Biochemist: Which surface of the target, a sulfur carrier protein from Desulfovibrio, does this minibinder cover? These are the sequences.

Target: MQANPSAAIAAQPQPKVLRPEHTGARVTVLVQPEESLLSLPRPKTARQLLEVLGLAEETALVAREGQLLTPDRRVWPGDNLLVRKVTSSG

Starting binder: GIIYYKKYKKGDKIIYKLLDPKNPHLIVVLEIKNKKSGKKELYEVNIYELDKNGKKLKKSKSVRLIASEEDLEDIIKILFNQ

This is the structural model for those sequences.
């Protein structure tokens, strides 16, 4: 008799986390200066990204691979994005 | 990576035009204006893109930031970092 410590986990028919529509369109976002690394559902644009983060467009720069994203620029699945807050309290 | 740039004044603004050799079809423009708050130096930074002919890209909008001097340096570093 083999021990089945994970058989109950494996016996679940379809974990919702494995559905493609929940895992397939995400982006990675590094928020500075805090250095917070986030995994988020893909926002459609840099503007929407900032809305999700609760940041006004005047207070943060969005870049992808060192390339500026203006607010209307489309964000793609799998993007690695940098959000740098630029309104310093000082 | 090396970013080429030209810096000049236009009225009360300082203008940087940045050219990344890895993306020579675009010129990134930073227009920087001191807000003259009197206490802490703050800068209004307007960032936008031009094609190589100096025409503003129709799909791009400008980014407008209010930044400290230290944040301005970080903005430039991010844009130069290749």
């Amino acid at each position: 008799m083999q021990a089945n410590p994970s058989a109950a986990i494996a016996a679940q028919p379809q974990p919702k986390v494995l559905r493609p529509e929940h895992t397939g369109a995400r982006v990675t976002v590094l928020v500075q200066p805090e250095e917070s690394l986030l995994s988020l559902p893909r926002p459609k644009t840099a503007r929407q990204l900032l809305e999700v983060l609760g940041l006004a467009e005047e207070t943060a720069l969005v870049a992808r691979e060192g390339q500026l994203l203006t607010p209307d620029r489309r964000v793609w699945p799998g993007d690695n994005l940098l959000v740098r807050k630029v309104t310093s309290s000082g | 990576g090396i970013i080429y740039y030209k810096k000049y004044k236009k009225g009360d603004k300082i203008i940087y035009k940045l050219l990344d050799p890895k993306n020579p079809h675009l010129i990134v423009v930073l227009e920087i204006k001191n807000k003259k708050s009197g206490k802490k130096e703050l800068y209004e930074v307007n960032i936008y893109e031009l094609d190589k002919n100096g025409k503003k890209l129709k799909k791009s909008k400008s980014v407008r930031l209010i930044a400290s001097e230290e944040d301005l340096e970080d903005i430039i570093k991010i844009l130069f970092n290749q």

Structural biologist: It covers a patch of strands and loops where the target's Leu61, Leu68 and Val86 lie among charged residues such as Glu58, Arg73 and Arg84. The binder meets it with its fourth and fifth strands and its helix. All structures and outcomes here are computed, not measured.

Biochemist: The first step puts serine in place of the binder's Glu41, a fourth-strand residue with no steady target contact. What happens?

Structural biologist: Predicted binding is much stronger, making this the best design so far. Ser41 makes no steady contact either, but the binder shifts, and its Lys61 now hydrogen-bonds to the target's Gln67 and Leu68 backbone. The benefit seems indirect.

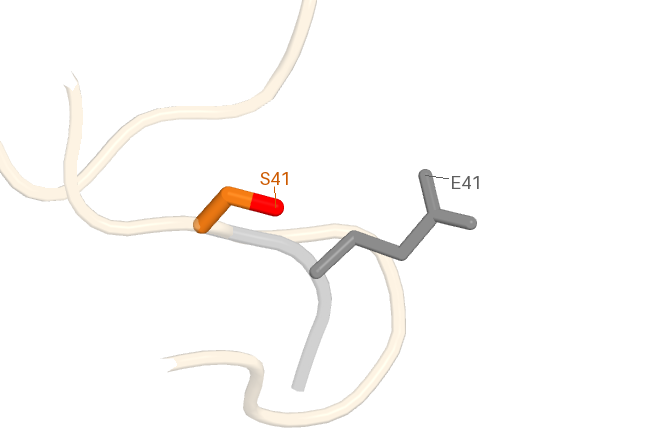
Serine in place of Glu41, with the old binder overlaid on the new pose, the old side chain gray, the new orange, and no target residue (blue in close-ups) near enough to draw. In every panel, a dashed line is a polar contact in that particular model; some don't hold up in repeat predictions, and the text doesn't count them.

Biochemist: Keeping Ser41, what about arginine in place of Glu49, tyrosine in place of Arg64 and valine in place of Ile78? The first two graze the target's Gln67 and Glu57/Glu58, respectively, while the helical Ile78 rests on its Arg84.

Structural biologist: The modelled interface deteriorates sharply, leaving no reliable pose. Altered charges or reduced helix packing could be responsible.

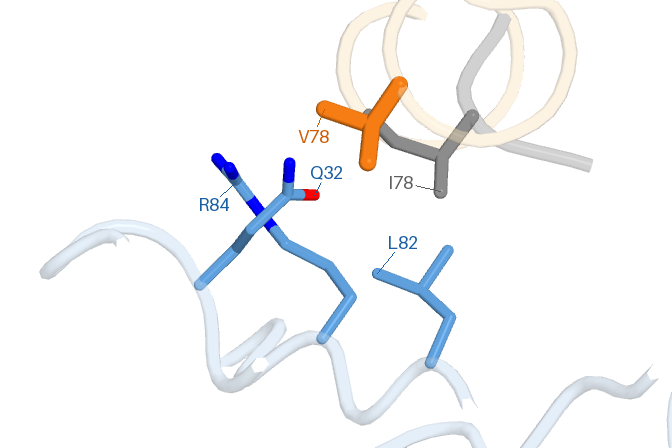
Valine in place of Ile78, near the target's Gln32, Leu82 and Arg84.

Biochemist: In the helix, Asp71 touches the target's Val86, and Ile75 its Leu61 and Val86. Suppose we take lysine in place of Asp71 and valine in place of Ile75?

Structural biologist: That is expected to be a far weaker binder, with no trustworthy placement. Reversing a charge and trimming a hydrophobic side chain could each hurt.

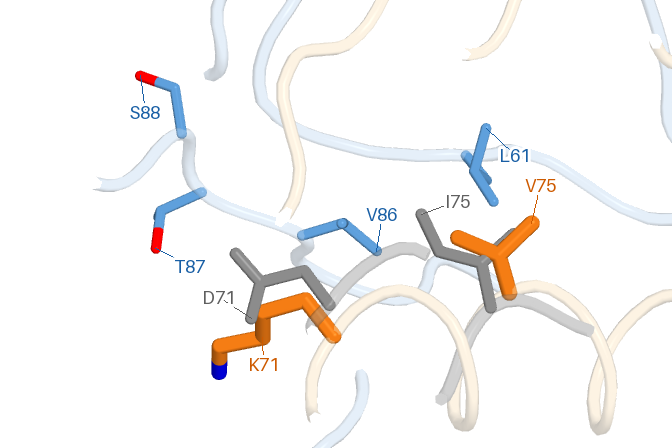
Lysine in place of Asp71 and valine in place of Ile75, with the target's Leu61, Val86, Thr87 and Ser88.

Biochemist: Further along the helix, Leu79 lies against the target's Leu61 and Leu68. How does valine in place of Leu79 fare?

Structural biologist: It is predicted to diminish binding. Valine keeps the target's Leu61 but loses Leu68, presumably because it is too short to span both.

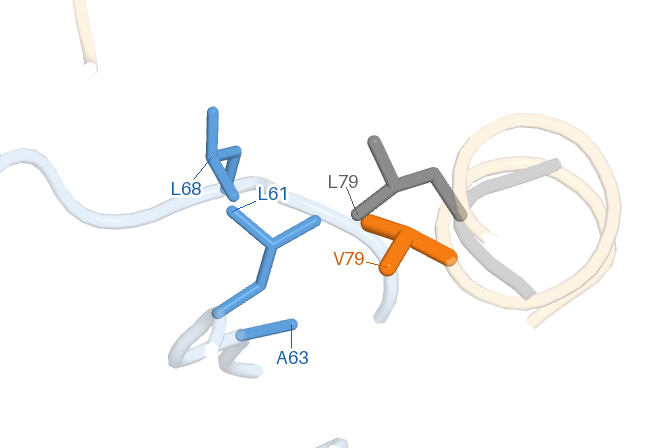
Valine in place of Leu79, beside the target's Leu61, Ala63 and Leu68.

Biochemist: Next come tyrosine in place of that same Leu79 and tryptophan in place of Leu65, which packs against the target's Leu61 from the fifth strand.

Structural biologist: Predicted binding is much weaker, and the docking becomes uncertain. The rings may be too bulky, though either mutation could be the cause.

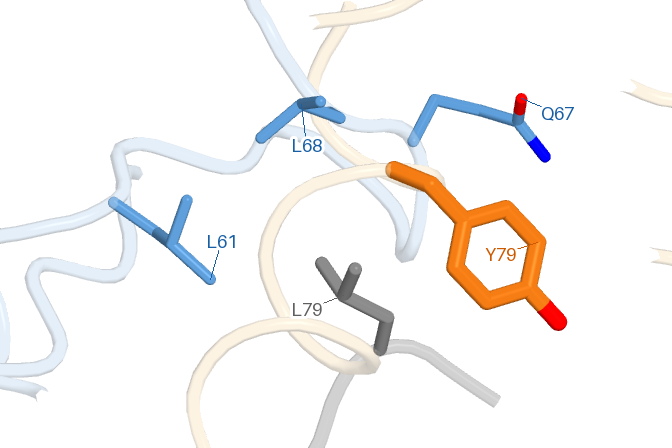
Tyrosine in place of Leu79, overlaid on the earlier pose with the target's Leu61, Gln67 and Leu68.

Biochemist: And arginine in place of Lys40, valine in place of Ile66 and lysine in place of Leu79? Lys40, in a loop, brushes the target's Ser88. Ile66, in the fifth strand, packs against its Glu58 and shares a backbone hydrogen bond with it.

Structural biologist: The modelled interface deteriorates badly, and no convincing pose emerges. Placing a charge against the target's leucines is a plausible cost, but it isn't tested alone.

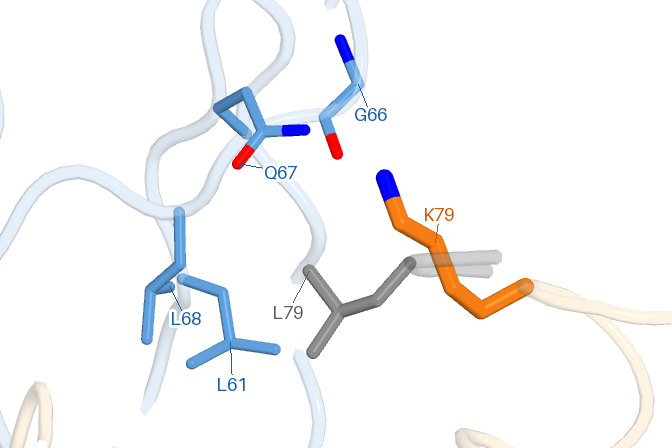
Lysine in place of Leu79, overlaid on the earlier pose with the target's Leu61, Gly66, Gln67 and Leu68.

Biochemist: Another step has alanine in place of Lys61, valine in place of Ile66 and glutamate in place of Asp71. They give up the residues meeting the target's Gln67/Leu68, Glu58 and Val86, respectively.

Structural biologist: Together they are predicted to diminish binding greatly. Ala61 still touches the target's Leu68 but lacks the hydrogen bonds, and Val66 retains only the backbone bond. Glu71 adds a hydrogen bond to the target's Ser88 backbone, apparently too little compensation.

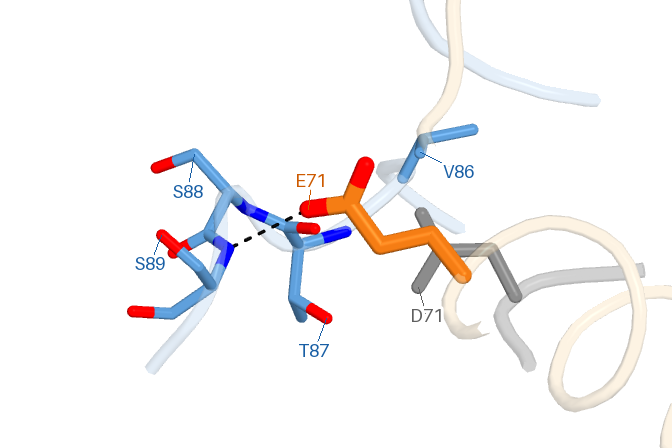
Glutamate in place of Asp71, with the target's Val86, Thr87, Ser88 and Ser89.

Biochemist: What of alanine in place of Leu79 alone, at the spot facing the target's Leu61 and Leu68?

Structural biologist: Predicted binding is far weaker, with no dependable pose. Alanine fares worse than valine, suggesting that hydrophobic reach matters here.

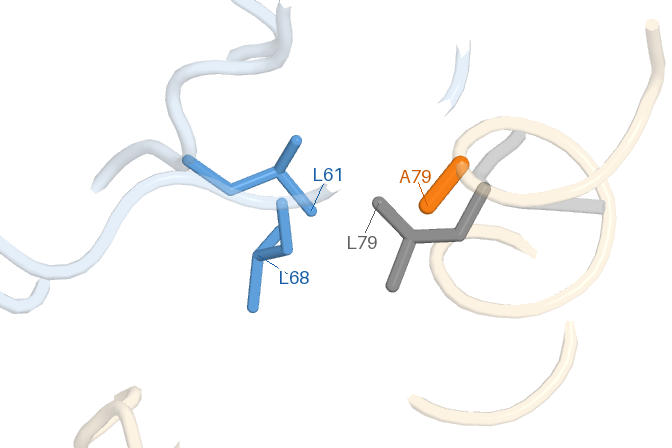
Alanine in place of Leu79, opposite the target's Leu61 and Leu68.

Biochemist: On the fifth strand, consider glycine in place of Ser62, which skims the target's Thr70, and phenylalanine in place of Leu65, which contacts its Leu61.

Structural biologist: This is expected to be a much weaker binder. Phe65 meets the target's Val86 instead, and Gly62 just reaches its Pro71. The binder moves, gaining a salt bridge from its Glu49 to the target's Arg73 but losing Lys61's hydrogen bonds. A larger ring or a looser strand might drive that move.

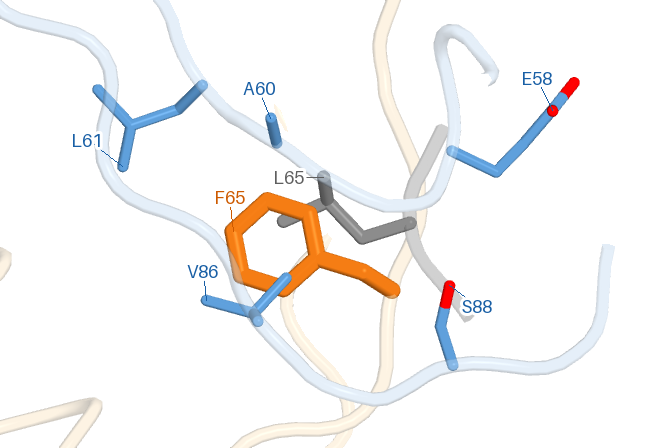
Phenylalanine in place of Leu65, with the target's Glu58, Ala60, Leu61 and Val86.

Biochemist: How about methionine in place of Ile47, a fourth-strand residue grazing the target's Leu68, with valine in place of Asp71, next to its Val86?

Structural biologist: The modelled interface deteriorates severely, and the binder's position is unresolved. Valine suits helices poorly, which might contribute, but the mutations can't be separated.

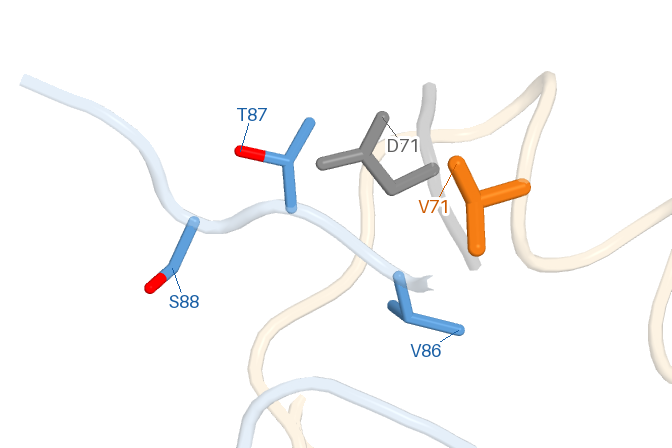
Valine in place of Asp71, near the target's Val86, Thr87 and Ser88.

Biochemist: Then we have alanine in place of Lys61, alanine in place of Arg64 and arginine in place of Leu65. The originals meet the target's Gln67/Leu68, Glu57/Glu58 and Leu61, respectively.

Structural biologist: Predicted binding is much weaker, without a credible pose. Among several possible causes, arginine brings a charge to a hydrophobic contact.

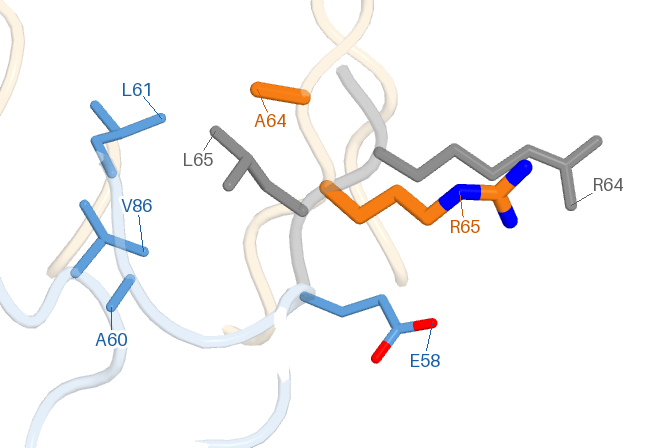
Arginine in place of Leu65 and alanine in place of Arg64, overlaid on the earlier pose with the target's Glu58, Ala60, Leu61 and Val86.

Biochemist: What about arginine in place of Lys61, the partner of the target's Gln67 and Leu68, plus glutamine in place of Asp71, beside its Val86?

Structural biologist: The pair is predicted to diminish binding substantially. Arg61 keeps only the hydrogen bond to the target's Leu68 backbone, while Gln71 touches its Val86 and Thr87. The contacts lost at binder position 61 may explain some of the drop.

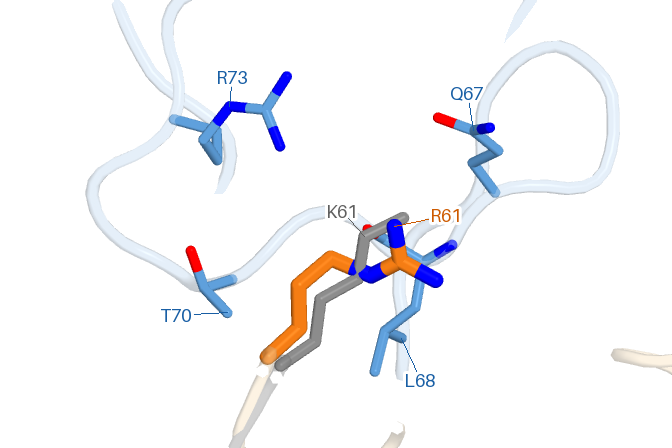
Arginine in place of Lys61, with the target's Gln67, Leu68, Thr70 and Arg73.

Biochemist: Now take histidine in place of Arg64, tyrosine in place of Leu65 and valine in place of Leu79. Arg64 brushes the target's Glu57 and Glu58, and both leucines touch its Leu61.

Structural biologist: It is expected to be a far weaker binder, and can't be placed with confidence. Val79 is unfavorable alone, and the other mutations seem to add to the cost.

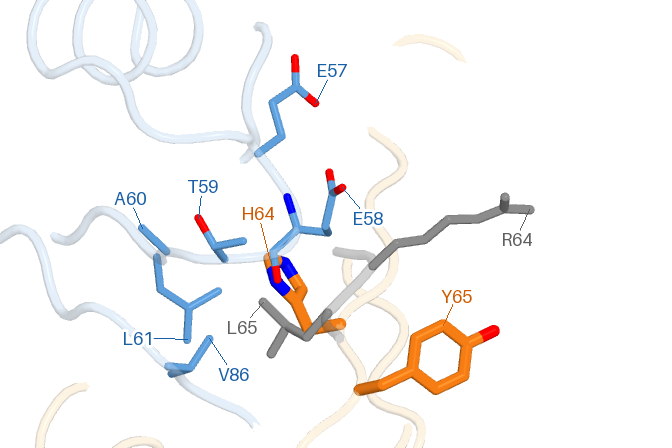
Histidine in place of Arg64 and tyrosine in place of Leu65, with the target's Glu57, Glu58, Thr59 and Leu61.

Biochemist: In the helix, what follows from lysine in place of Glu70, which has no steady target contact, and phenylalanine in place of Ile78, which rests on the target's Arg84?

Structural biologist: The modelled interface improves, so both mutations join Ser41 in the best design so far. Lys70 has no steady partner, while Phe78 reaches the target's Leu61 and Leu82 as well as Arg84. The ring's broader packing is a likely reason, though the charge reversal could also help.

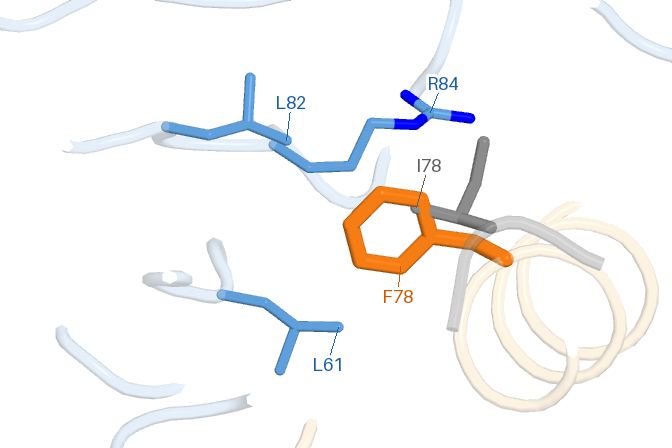
Phenylalanine in place of Ile78, with the old binder overlaid on the new pose beside the target's Leu61, Leu82 and Arg84.

Biochemist: On that design, consider tyrosine in place of Gly1, methionine in place of Ile47 and arginine in place of Ile66. Gly1 has no steady contact, Ile47 grazes the target's Leu68, and Ile66 packs and hydrogen-bonds with its Glu58.

Structural biologist: Predicted binding is far weaker. Tyr1 stays clear, Met47 packs against the target's Leu68, and Arg66 keeps the backbone bond while adding a salt bridge to Glu58. However, the binder's Lys61 loses the target's Leu68, and Phe78 loses Leu61, which may outweigh those gains.

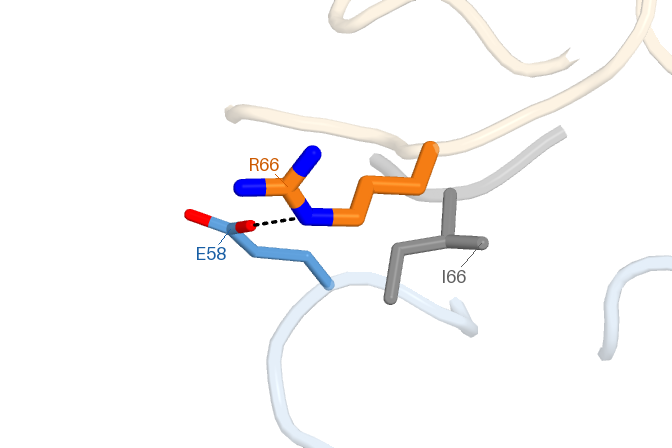
Arginine in place of Ile66, beside the target's Glu58.

Biochemist: And glutamine in place of Val28, a third-strand residue without a steady target contact?

Structural biologist: The modelled interface deteriorates markedly. Gln28 hydrogen-bonds to the target's backbone at Gly66 and Leu68, but again the binder's Lys61 leaves Leu68 and Phe78 leaves Leu61. Perhaps glutamine and lysine compete for the same loop.

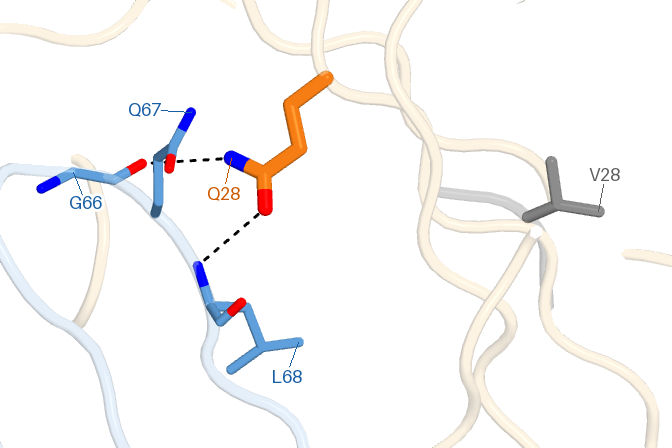
Glutamine in place of Val28, with the old binder overlaid on the new pose beside the target's Gly66, Gln67 and Leu68.

Biochemist: What about glutamine in place of Val28 together with isoleucine in place of Val45 and glycine in place of Lys61? Neither valine steadily touches the target, while Lys61 packs against its Leu68 and bonds to that backbone.

Structural biologist: This combination is predicted to boost binding and becomes the best design so far. Gln28 takes over the bond to the target's Leu68 backbone, Ile45 on the fourth strand meets its Leu61, and Gly61 just brushes its Thr70. As the pose shifts, the binder's Leu30 and Ile47 cover Leu68, which Leu79 leaves, and Phe78 loses the target's Leu61 and Leu82. Removing lysine may make room for glutamine, though Ile45 could share the credit.

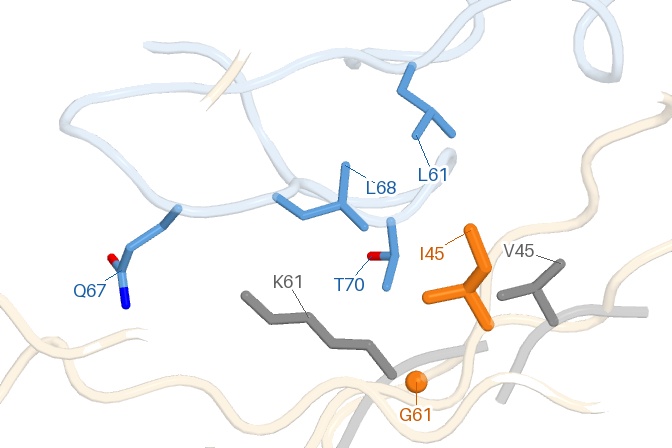
Glycine in place of Lys61 and isoleucine in place of Val45, with the target's Leu61, Gln67, Leu68 and Thr70.

Biochemist: Which design is best overall?

Structural biologist: That last one, carrying Gln28, Ser41, Ile45, Gly61, Lys70 and Phe78. Its predicted binding is much stronger than the starting design's, and its interface is modelled with confidence.

Final binder: GIIYYKKYKKGDKIIYKLLDPKNPHLIQVLEIKNKKSGKKSLYEINIYELDKNGKKLKKSGSVRLIASEKDLEDIIKFLFNQ

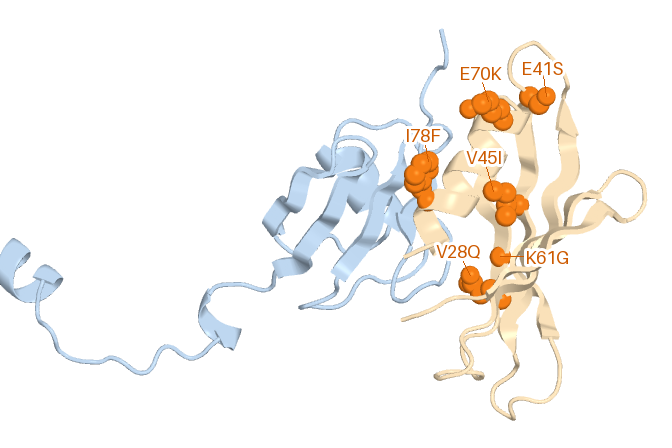
The final complex, with the target pale blue, the binder pale orange and side chains differing from the start as orange spheres.

Biochemist: So what does this target want from a binder?

Structural biologist: The predictions favor hydrophobic cover for its Leu61 and Val86, supplied by the binder's Leu65 and Ile75, with Ile45, Val63 and Leu79 also on Leu61. The binder's Leu30, Ile47 and Phe80 cover the target's Leu68, and an aromatic ring at binder position 78 rests on Arg84.

Around that core, they favor a backbone hydrogen bond from the binder's Ile66 to the target's Glu58, an acidic Glu49 facing the target's Arg73, and a hydrogen-bond partner for its Leu68 backbone. Glutamine at binder position 28 pays off in that role only alongside Gly61 and Ile45. Serine is also preferred to glutamate at position 41, despite making no steady contact.

They disfavor shortening the binder's Leu79. Aromatic or charged replacements for Leu65 or Leu79, and replacements for Asp71, also look unpromising, though these appear only in combinations. Above all, avoid adding a polar contact at the expense of the packing around the target's leucines.